Substitutions in a nanobody against a fungal deaminase

The target was a CMP/dCMP-type deaminase domain-containing protein from Dothideomycetes: MSLEERTSPLHFMRLALTEAGRSPPKPTNFCVGACLVAHDSSPAAEVLTTGYTLECAGNTHAEQSCFIKLAQRYGCSVDVLGEKLAREFQTSAQQRASGDTDDGSSAEGLLALYTTMEPCNRRSAGNTPCVDRILALARADGTPVIRRVYVGVSEPETFVGVNLGRRRLTEAGIEVVHVAGLEEAILQVATAGHERKEEGS

The starting nanobody, numbered sequentially along its chain, was: QVQLVESGGGLVQAGGSLRLSCAASGSTLSFSIMGWYRQAPGKQRDFLAVIYSGGIAIYADSVKGRFTISRDNAKNTAYLQMNSLKVEDTAVYYCAAGRWGDDEIDYWGQGTQVTVSS

The predicted pose of the binder on its target:
């Protein structure tokens, strides 16, 4: 695998899809996978954490599992994870700004979340929607530390009219990008808990 | 309160065809994924097909080639065309739907009986 392939959005969406395949399948759930990636320097992009549906205690979504695991690695609660991440990547962005960049390219410290299915915006039973969790990972000024969300399957605008979750992300300055090419595989994995059984009960 | 309402079930001879419909009632919610399941007496619920709002459909191997799922996004309605029906297709057929980003299907219909006679 070339370096270009290992740093492409498609590569990380395939990683998220692999994580979705680890989700415990249940008849009514969707198996979703995610990874959080630091695109902080060429040639390397670093996978900070991965997550899948029901990986952590509770009714955890893939994005939430990512944040729980990363907070554990930093030895902090999820509530302060945004500040921890902001310090890590604010320092890189500050160094870029003081070093003058002539091309205006995106700097070190770009955090991107890859998720196989677009983050939810509705309240689930006792759980904060994943759009809210993404937005809560913020700097002191309220600016999200995640600057880009890659989605493997996104809702067509002609279907929903106004995608409120996507709009909330983009209004907060988060770029939402569809990674094309894996939609059928993602949906097959997502619905794996809807198992076809040929055996009698 | 959202309810999914199935219609189109009934009695049909083996080799025949039936078309099921599923419409949302009591809400204008858009469902990103709609699907069909069935349950024969004393058996677990079997997955048949799901269709995503972008048009991609996934089928169980047992019905691939015989059943076709489709949807009308403007009406938020899903359809299941069942051809070449067999006696073992006899079951209660349930419509199900989920919204984008959720980890579970939130809405289920009450079911419609399909009986295939030999």
């Amino acid at each position: 695998m070339s370096l270009e392939e290992r740093t492409s959005p498609l590569h990380f969406m395939r990683l998220a899809l692999t994580e979705a395949g680890r989700s415990p399948p249940k008849p009514t759930n969707f198996c979703v996978g995610a990874c959080l990636v630091a695109h902080d320097s060429s040639p390397a992009a670093e996978v900070l954490t991965t997550g899948y549906t029901l990986e952590c205690a509770g009714n955890t979504h893939a994005e939430q599992s990512c944040f729980i695991k990363l907070a554990q690695r930093y030895g902090c609660s999820v509530d302060v994870l945004g500040e921890k991440l902001a310090r890590e990547f604010q320092t890189s962005a500050q160094q870029r700004a003081s070093g003058d960049t002539d091309d205006g390219s995106s700097a070190e410290g770009l955090l991107a979340l890859y998720t196989t299915m677009e983050p939810c915006n509705r309240r689930s039973a006792g759980n904060t929607p994943c759009v809210d969790r993404i937005l809560a990972l913020a700097r002191a000024d309220g600016t999200p530390v995640i600057r880009r969300v890659y989605v493997g399957v996104s809702e067509p605008e002609t279907f929903v009219g106004v995608n409120l979750g996507r709009r909330r992300l983009t209004e907060a300055g988060i770029e939402v990008v569809h990674v094309a090419g894996l939609e059928e595989a993602i949906l097959q994995v997502a619905t794996a808990g809807h198992e076809r059984k040929e055996e009698g009960s | 309160q959202v309810q999914l309402v199935e219609s189109g079930g009934g009695l049909v001879q083996a080799g025949g065809s039936l078309r099921l419909s599923c419409a949302a009632s009591g809400s204008t919610l858009s469902f990103s994924i709609m699907g069909w399941y069935r349950q024969a007496p004393g058996k677990q619920r079997d997955f048949l097909a799901v269709i995503y709002s972008g048009g991609i459909a996934i089928y169980a191997d047992s019905v691939k080639g015989r059943f076709t799922i489709s949807r009308d996004n403007a009406k938020n309605t899903a359809y299941l065309q069942m051809n070449s029906l067999k006696v073992e297709d006899t079951a209660v057929y349930y419509c199900a739907a989920g919204r984008w980003g959720d980890d579970e299907i939130d809405y289920w219909g009450q079911g419609t009986q399909v009986t295939v006679s030999s």

All structures and outcomes here were predicted by computation, not measured at the bench.

1. G98K and D102Y changed CDR3 of the starting design, which had no reliable pose from which to read contacts. The pair ranked better and was kept. K98 lay against target F30, while Y102 packed and hydrogen-bonded with target R122. A lysine's aliphatic stem suits an aromatic ring, as a tyrosine suits arginine, so either may have helped.

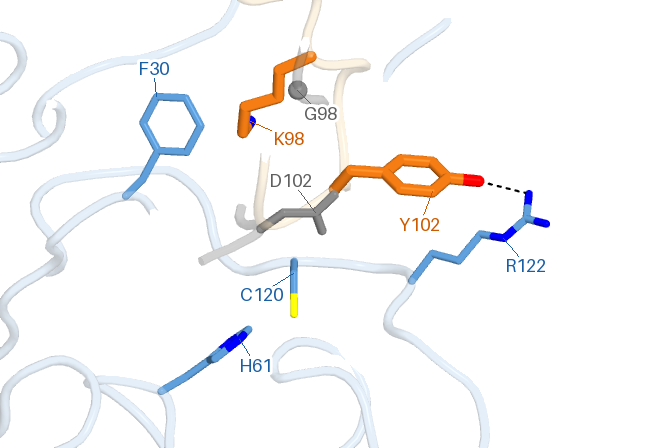
D102Y and G98K near target F30, H61, C120 and R122, with old side chains gray, new ones orange and target residues blue. In every panel, a dashed line is a polar contact in that particular model; the description keeps to bonds found in a majority of the models.

2. G54K in CDR2 came with W100R and G101L in CDR3. G54 had grazed target P156, W100 had packed against target S154, E155 and F159, and G101 had made backbone hydrogen bonds with target N121 and R122. The design ranked far worse, with no dependable pose. Leucine may have disturbed the close backbone pairing that glycine allowed, but the causes could not be separated.

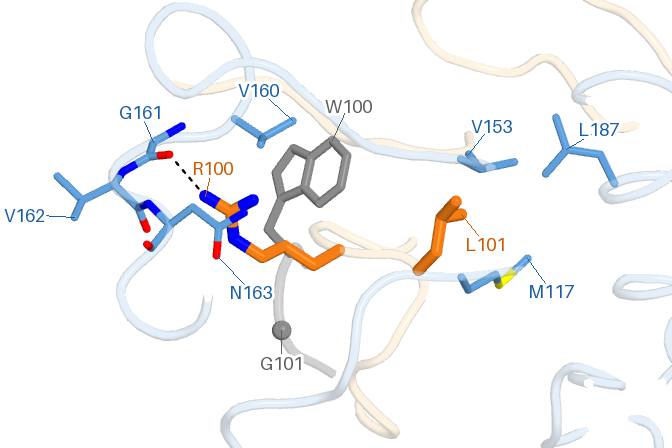
W100R and G101L with target M117, V153, V160, N163 and L187.

3. Y52R replaced a CDR2 tyrosine that rested on target V153 and L187 and hydrogen-bonded to the backbone of target S154. The calculation strongly disfavored it and found no convincing pose. A long, charged side chain was probably a poor match for this nonpolar patch.

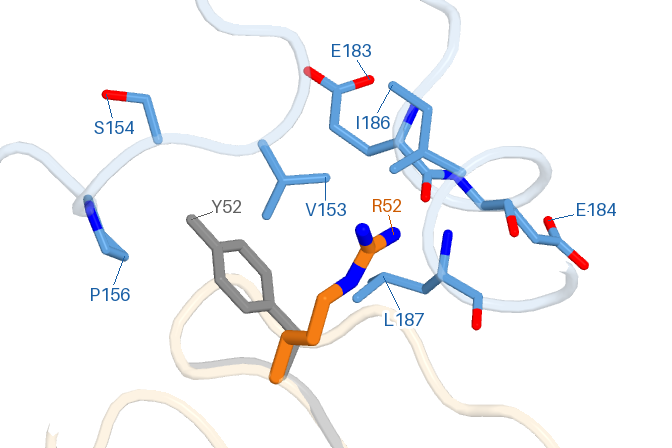
Y52R laid onto the earlier pose, beside target V153, S154, E184 and L187.

4. I33T in CDR1 was combined with K98A and D103G in CDR3. I33 and K98 had both touched target F30, while D103 hydrogen-bonded to target H61 and formed a salt bridge with target R123. This design underperformed in silico, and its placement became uncertain. Reduced cover over F30, loss of the charge pair, or both could have been responsible.

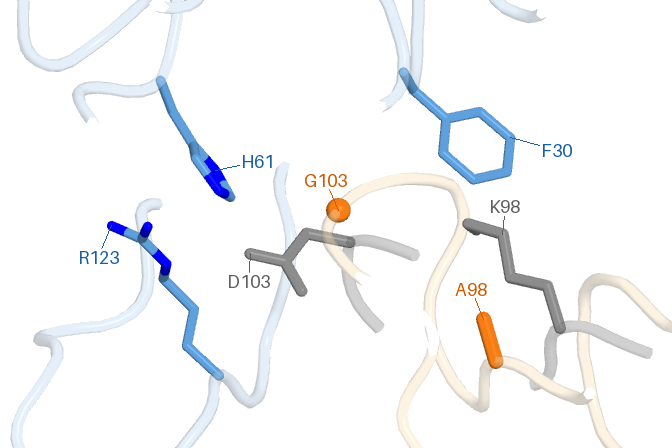
D103G and K98A near target F30, H61 and R123.

5. T28W, Y52N and R99S changed one residue in each CDR. Binder T28 had no persistent contact, Y52 sat on target V153 and L187, and R99 lay close to the like-charged target R122. The combination outperformed the best design so far and replaced it. W28 found no lasting partner, N52 still touched L187, and S99 only brushed R122. Binder Y102 and D103 gained packing on target R123, and binder D106 formed a salt bridge with R122. Relief of charge repulsion was a plausible reason, though R99S was never tested alone.

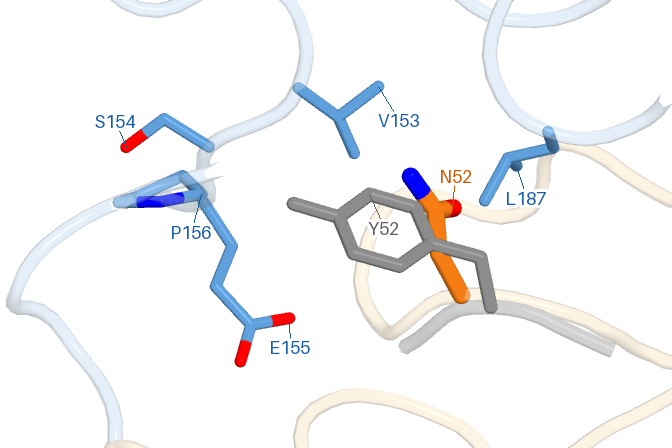
Y52N beside target V153, S154, E155, P156 and L187.

6. S53N enlarged a CDR2 serine that hydrogen-bonded to target E155 and packed on target F159. It ranked far worse and could not be placed reliably. Since asparagine can also donate hydrogen bonds, the trouble was probably size or geometry.

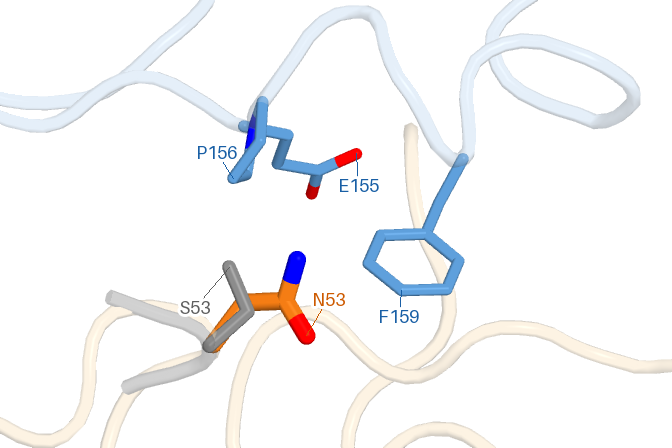
S53N near target E155, P156 and F159.

7. S53D, K98S and G101N altered the serine beside target E155, the lysine on target F30, and the glycine paired with the backbone of target N121 and R122. The calculation heavily disfavored the set, leaving no trustworthy pose. Aspartate might have crowded or repelled E155, but the other substitutions also disturbed contacting residues.

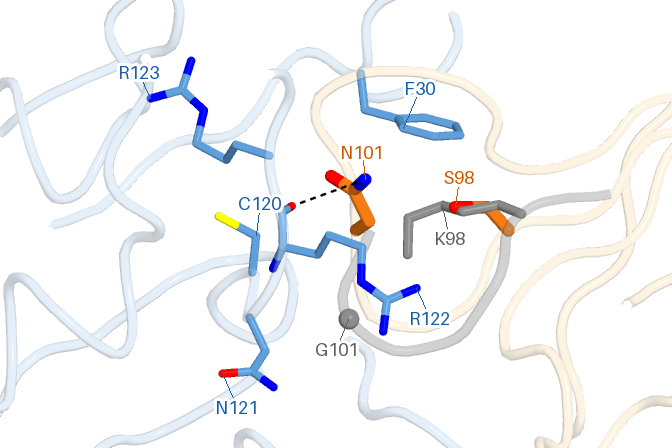
G101N and K98S with target F30, N121, R122 and R123.

8. S53K and G101Q changed the same serine and glycine, alongside E104I in CDR3. E104 had packed on target T28 and hydrogen-bonded to target S124. The design underperformed by a wide margin, without a settled pose. Offering E155 an opposite charge did not rescue it, consistent with limited room at binder position 53 or 101.

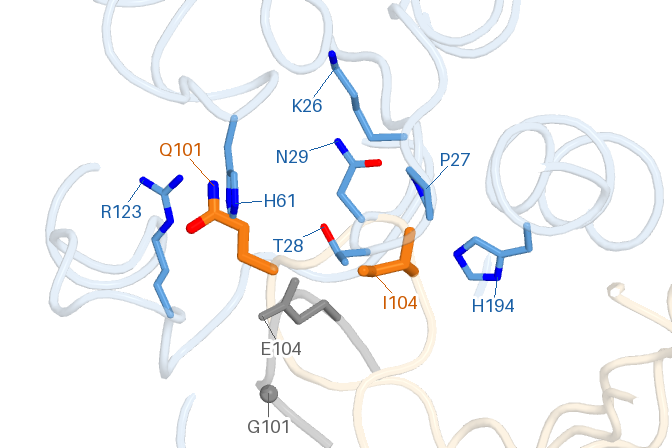
G101Q and E104I laid onto the earlier pose, near target T28, N29, H61 and R123.

9. N52Y restored the original tyrosine, together with W100R and D103G. N52 had touched target L187. W100 had contacted target E118, E155 and N163, and D103 had engaged target H61, R123 and the S124 backbone. The result ranked far worse, with no credible pose. Tyrosine had been compatible with a pose before, so suspicion fell more on the CDR3 substitutions, particularly the loss of D103's polar network.

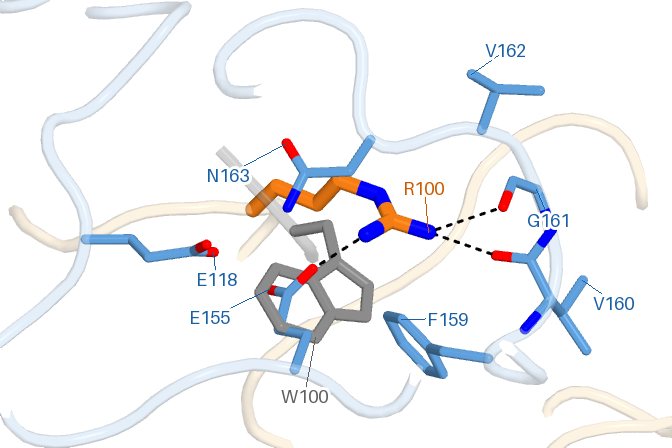
W100R among target E118, E155, F159 and N163.

10. W100P alone replaced the tryptophan that packed on target E118, E155 and N163 and hydrogen-bonded to E155. It was favored by the calculation and carried forward. P100 nestled against target E155 and P156. E155 gained a salt bridge with binder K98 and a hydrogen bond with the binder's G101 backbone, while binder S30 reached P156. The compact, rigid proline may have shaped CDR3 and made room for these contacts in a way that neither tryptophan nor arginine could.

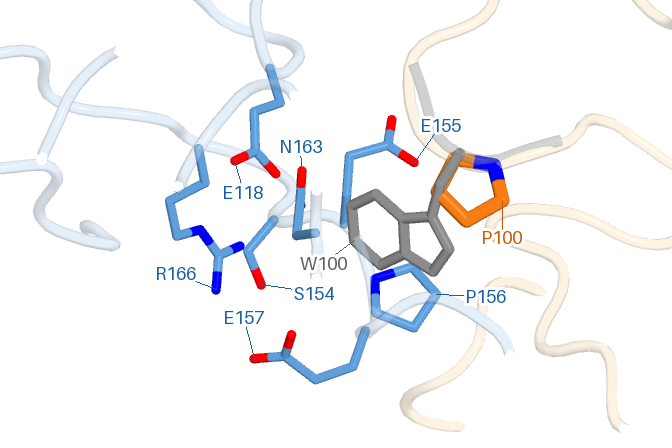
W100P near target E118, S154, E155, P156 and N163.

11. S30D put an acid in place of the CDR1 serine touching target P156. The ranking was essentially unchanged, so serine stayed. D30 kept that contact and added target T158, apparently to little benefit.

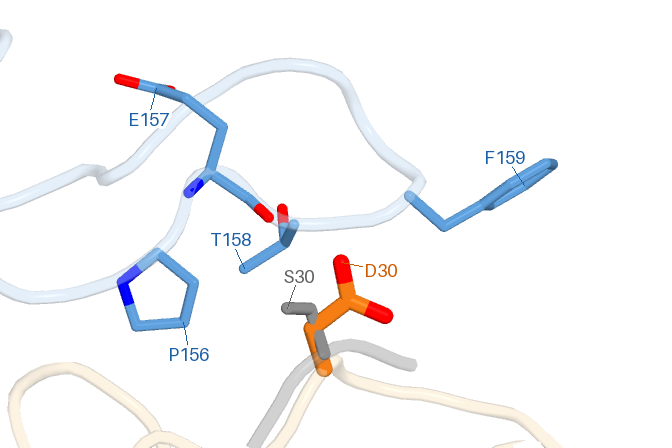
S30D beside target P156, E157, T158 and F159.

12. S30K placed the opposite charge at the same site on target P156. The calculation was indifferent, and serine was again retained. K30 touched target P156 and F159. Tolerance of both charges suggested a position at the exposed rim of the interface.

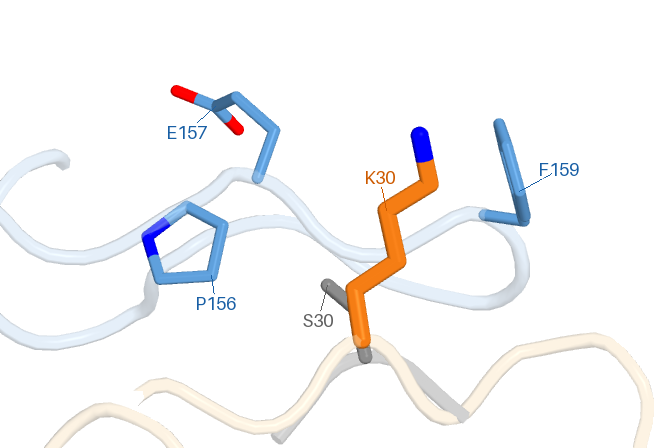
S30K beside target P156, E157 and F159.

13. I58N changed a CDR2 isoleucine that lay along a target helix at L187, Q188 and T191. It ranked worse and was dropped. N58 kept L187 and Q188 but lost T191, which binder V50 now touched. A polar amide probably covered this surface less well than a branched hydrocarbon.

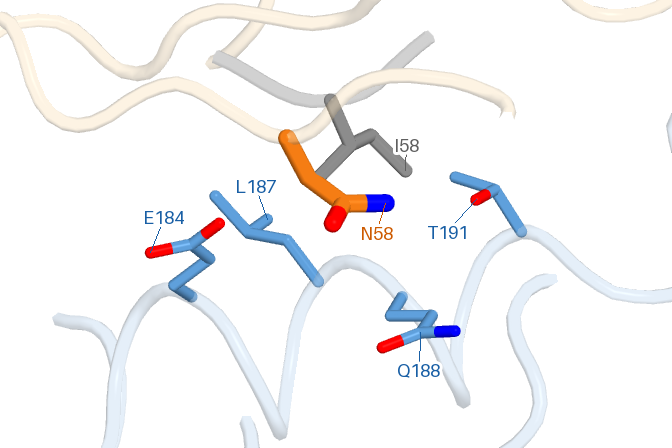
I58N against target E184, L187, Q188 and T191.

14. E104N replaced a CDR3 glutamate that by then only skimmed target T28 and F30. The calculation favored it, and it became the best design so far. N104 hydrogen-bonded to the backbone of target T28. Elsewhere, binder S32 met target E155, and binder D46 hydrogen-bonded to the backbone of target R196. The shorter amide, which can donate as well as accept hydrogen bonds, likely suited the T28 backbone better.

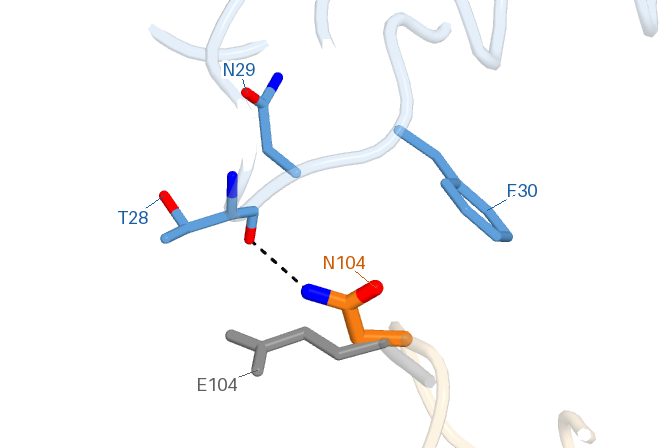
E104N near target T28, N29 and F30.

15. W28M and S30Q changed CDR1, where W28 had no stable partner and S30 touched target P156. The pair outperformed the best design so far and was kept. M28 packed on target V160, while Q30 remained on P156. Given the earlier tolerance at position 30, methionine's new hydrophobic contact was the likelier cause, though it was not isolated.

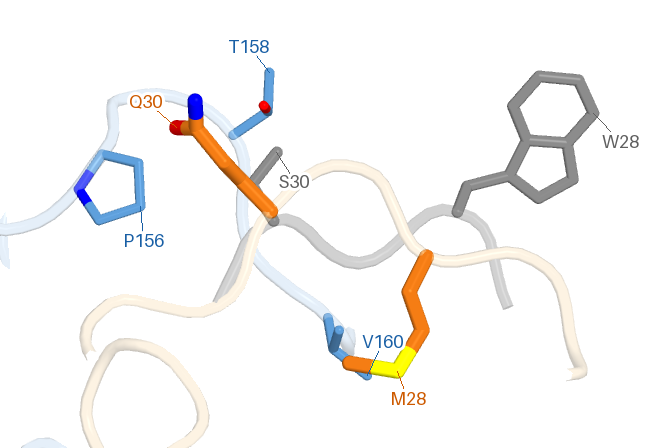
S30Q and W28M with target P156, T158 and V160.

That design was the best overall. It carried T28M, S30Q, Y52N, G98K, R99S, W100P, D102Y and E104N, ranked far better than the start, and had a confidently predicted interface: QVQLVESGGGLVQAGGSLRLSCAASGSMLQFSIMGWYRQAPGKQRDFLAVINSGGIAIYADSVKGRFTISRDNAKNTAYLQMNSLKVEDTAVYYCAAKSPGYDNIDYWGQGTQVTVSS

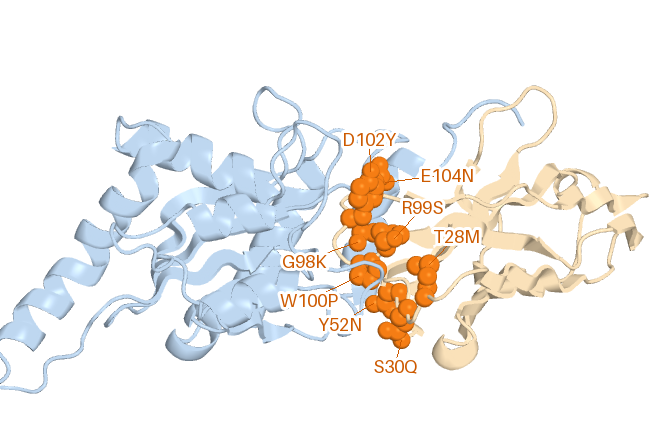
The final complex, with the target pale blue, the binder pale orange and the side chains that differ from the start as orange spheres.

Against this target, the predictions favored a CDR3 that complemented the basic R122–R123 loop. Binder G101 paired with the target backbone, Y102 lay against both arginines, and D103 and D106 supplied salt bridges. Binder K98 both countered target E155 and joined binder I33 and I105 on target F30. Substitutions tested alone supported proline at binder position 100, a small serine at 53, hydrophobic isoleucine at 58 and asparagine at 104.

At the edges, binder M28 offered a nonpolar contact to target V160, and binder position 30 accepted varied polar side chains. Binder framework residues Y37, D46 and F47 met the target's H194–R196 segment, but were never varied.

The calculations argued against arginine at binder position 52, a larger residue at 53 and a polar one at 58. They also discouraged arginine at 99 or 100, shortening K98, and replacing G101 or D103, although that evidence came only from combined substitutions.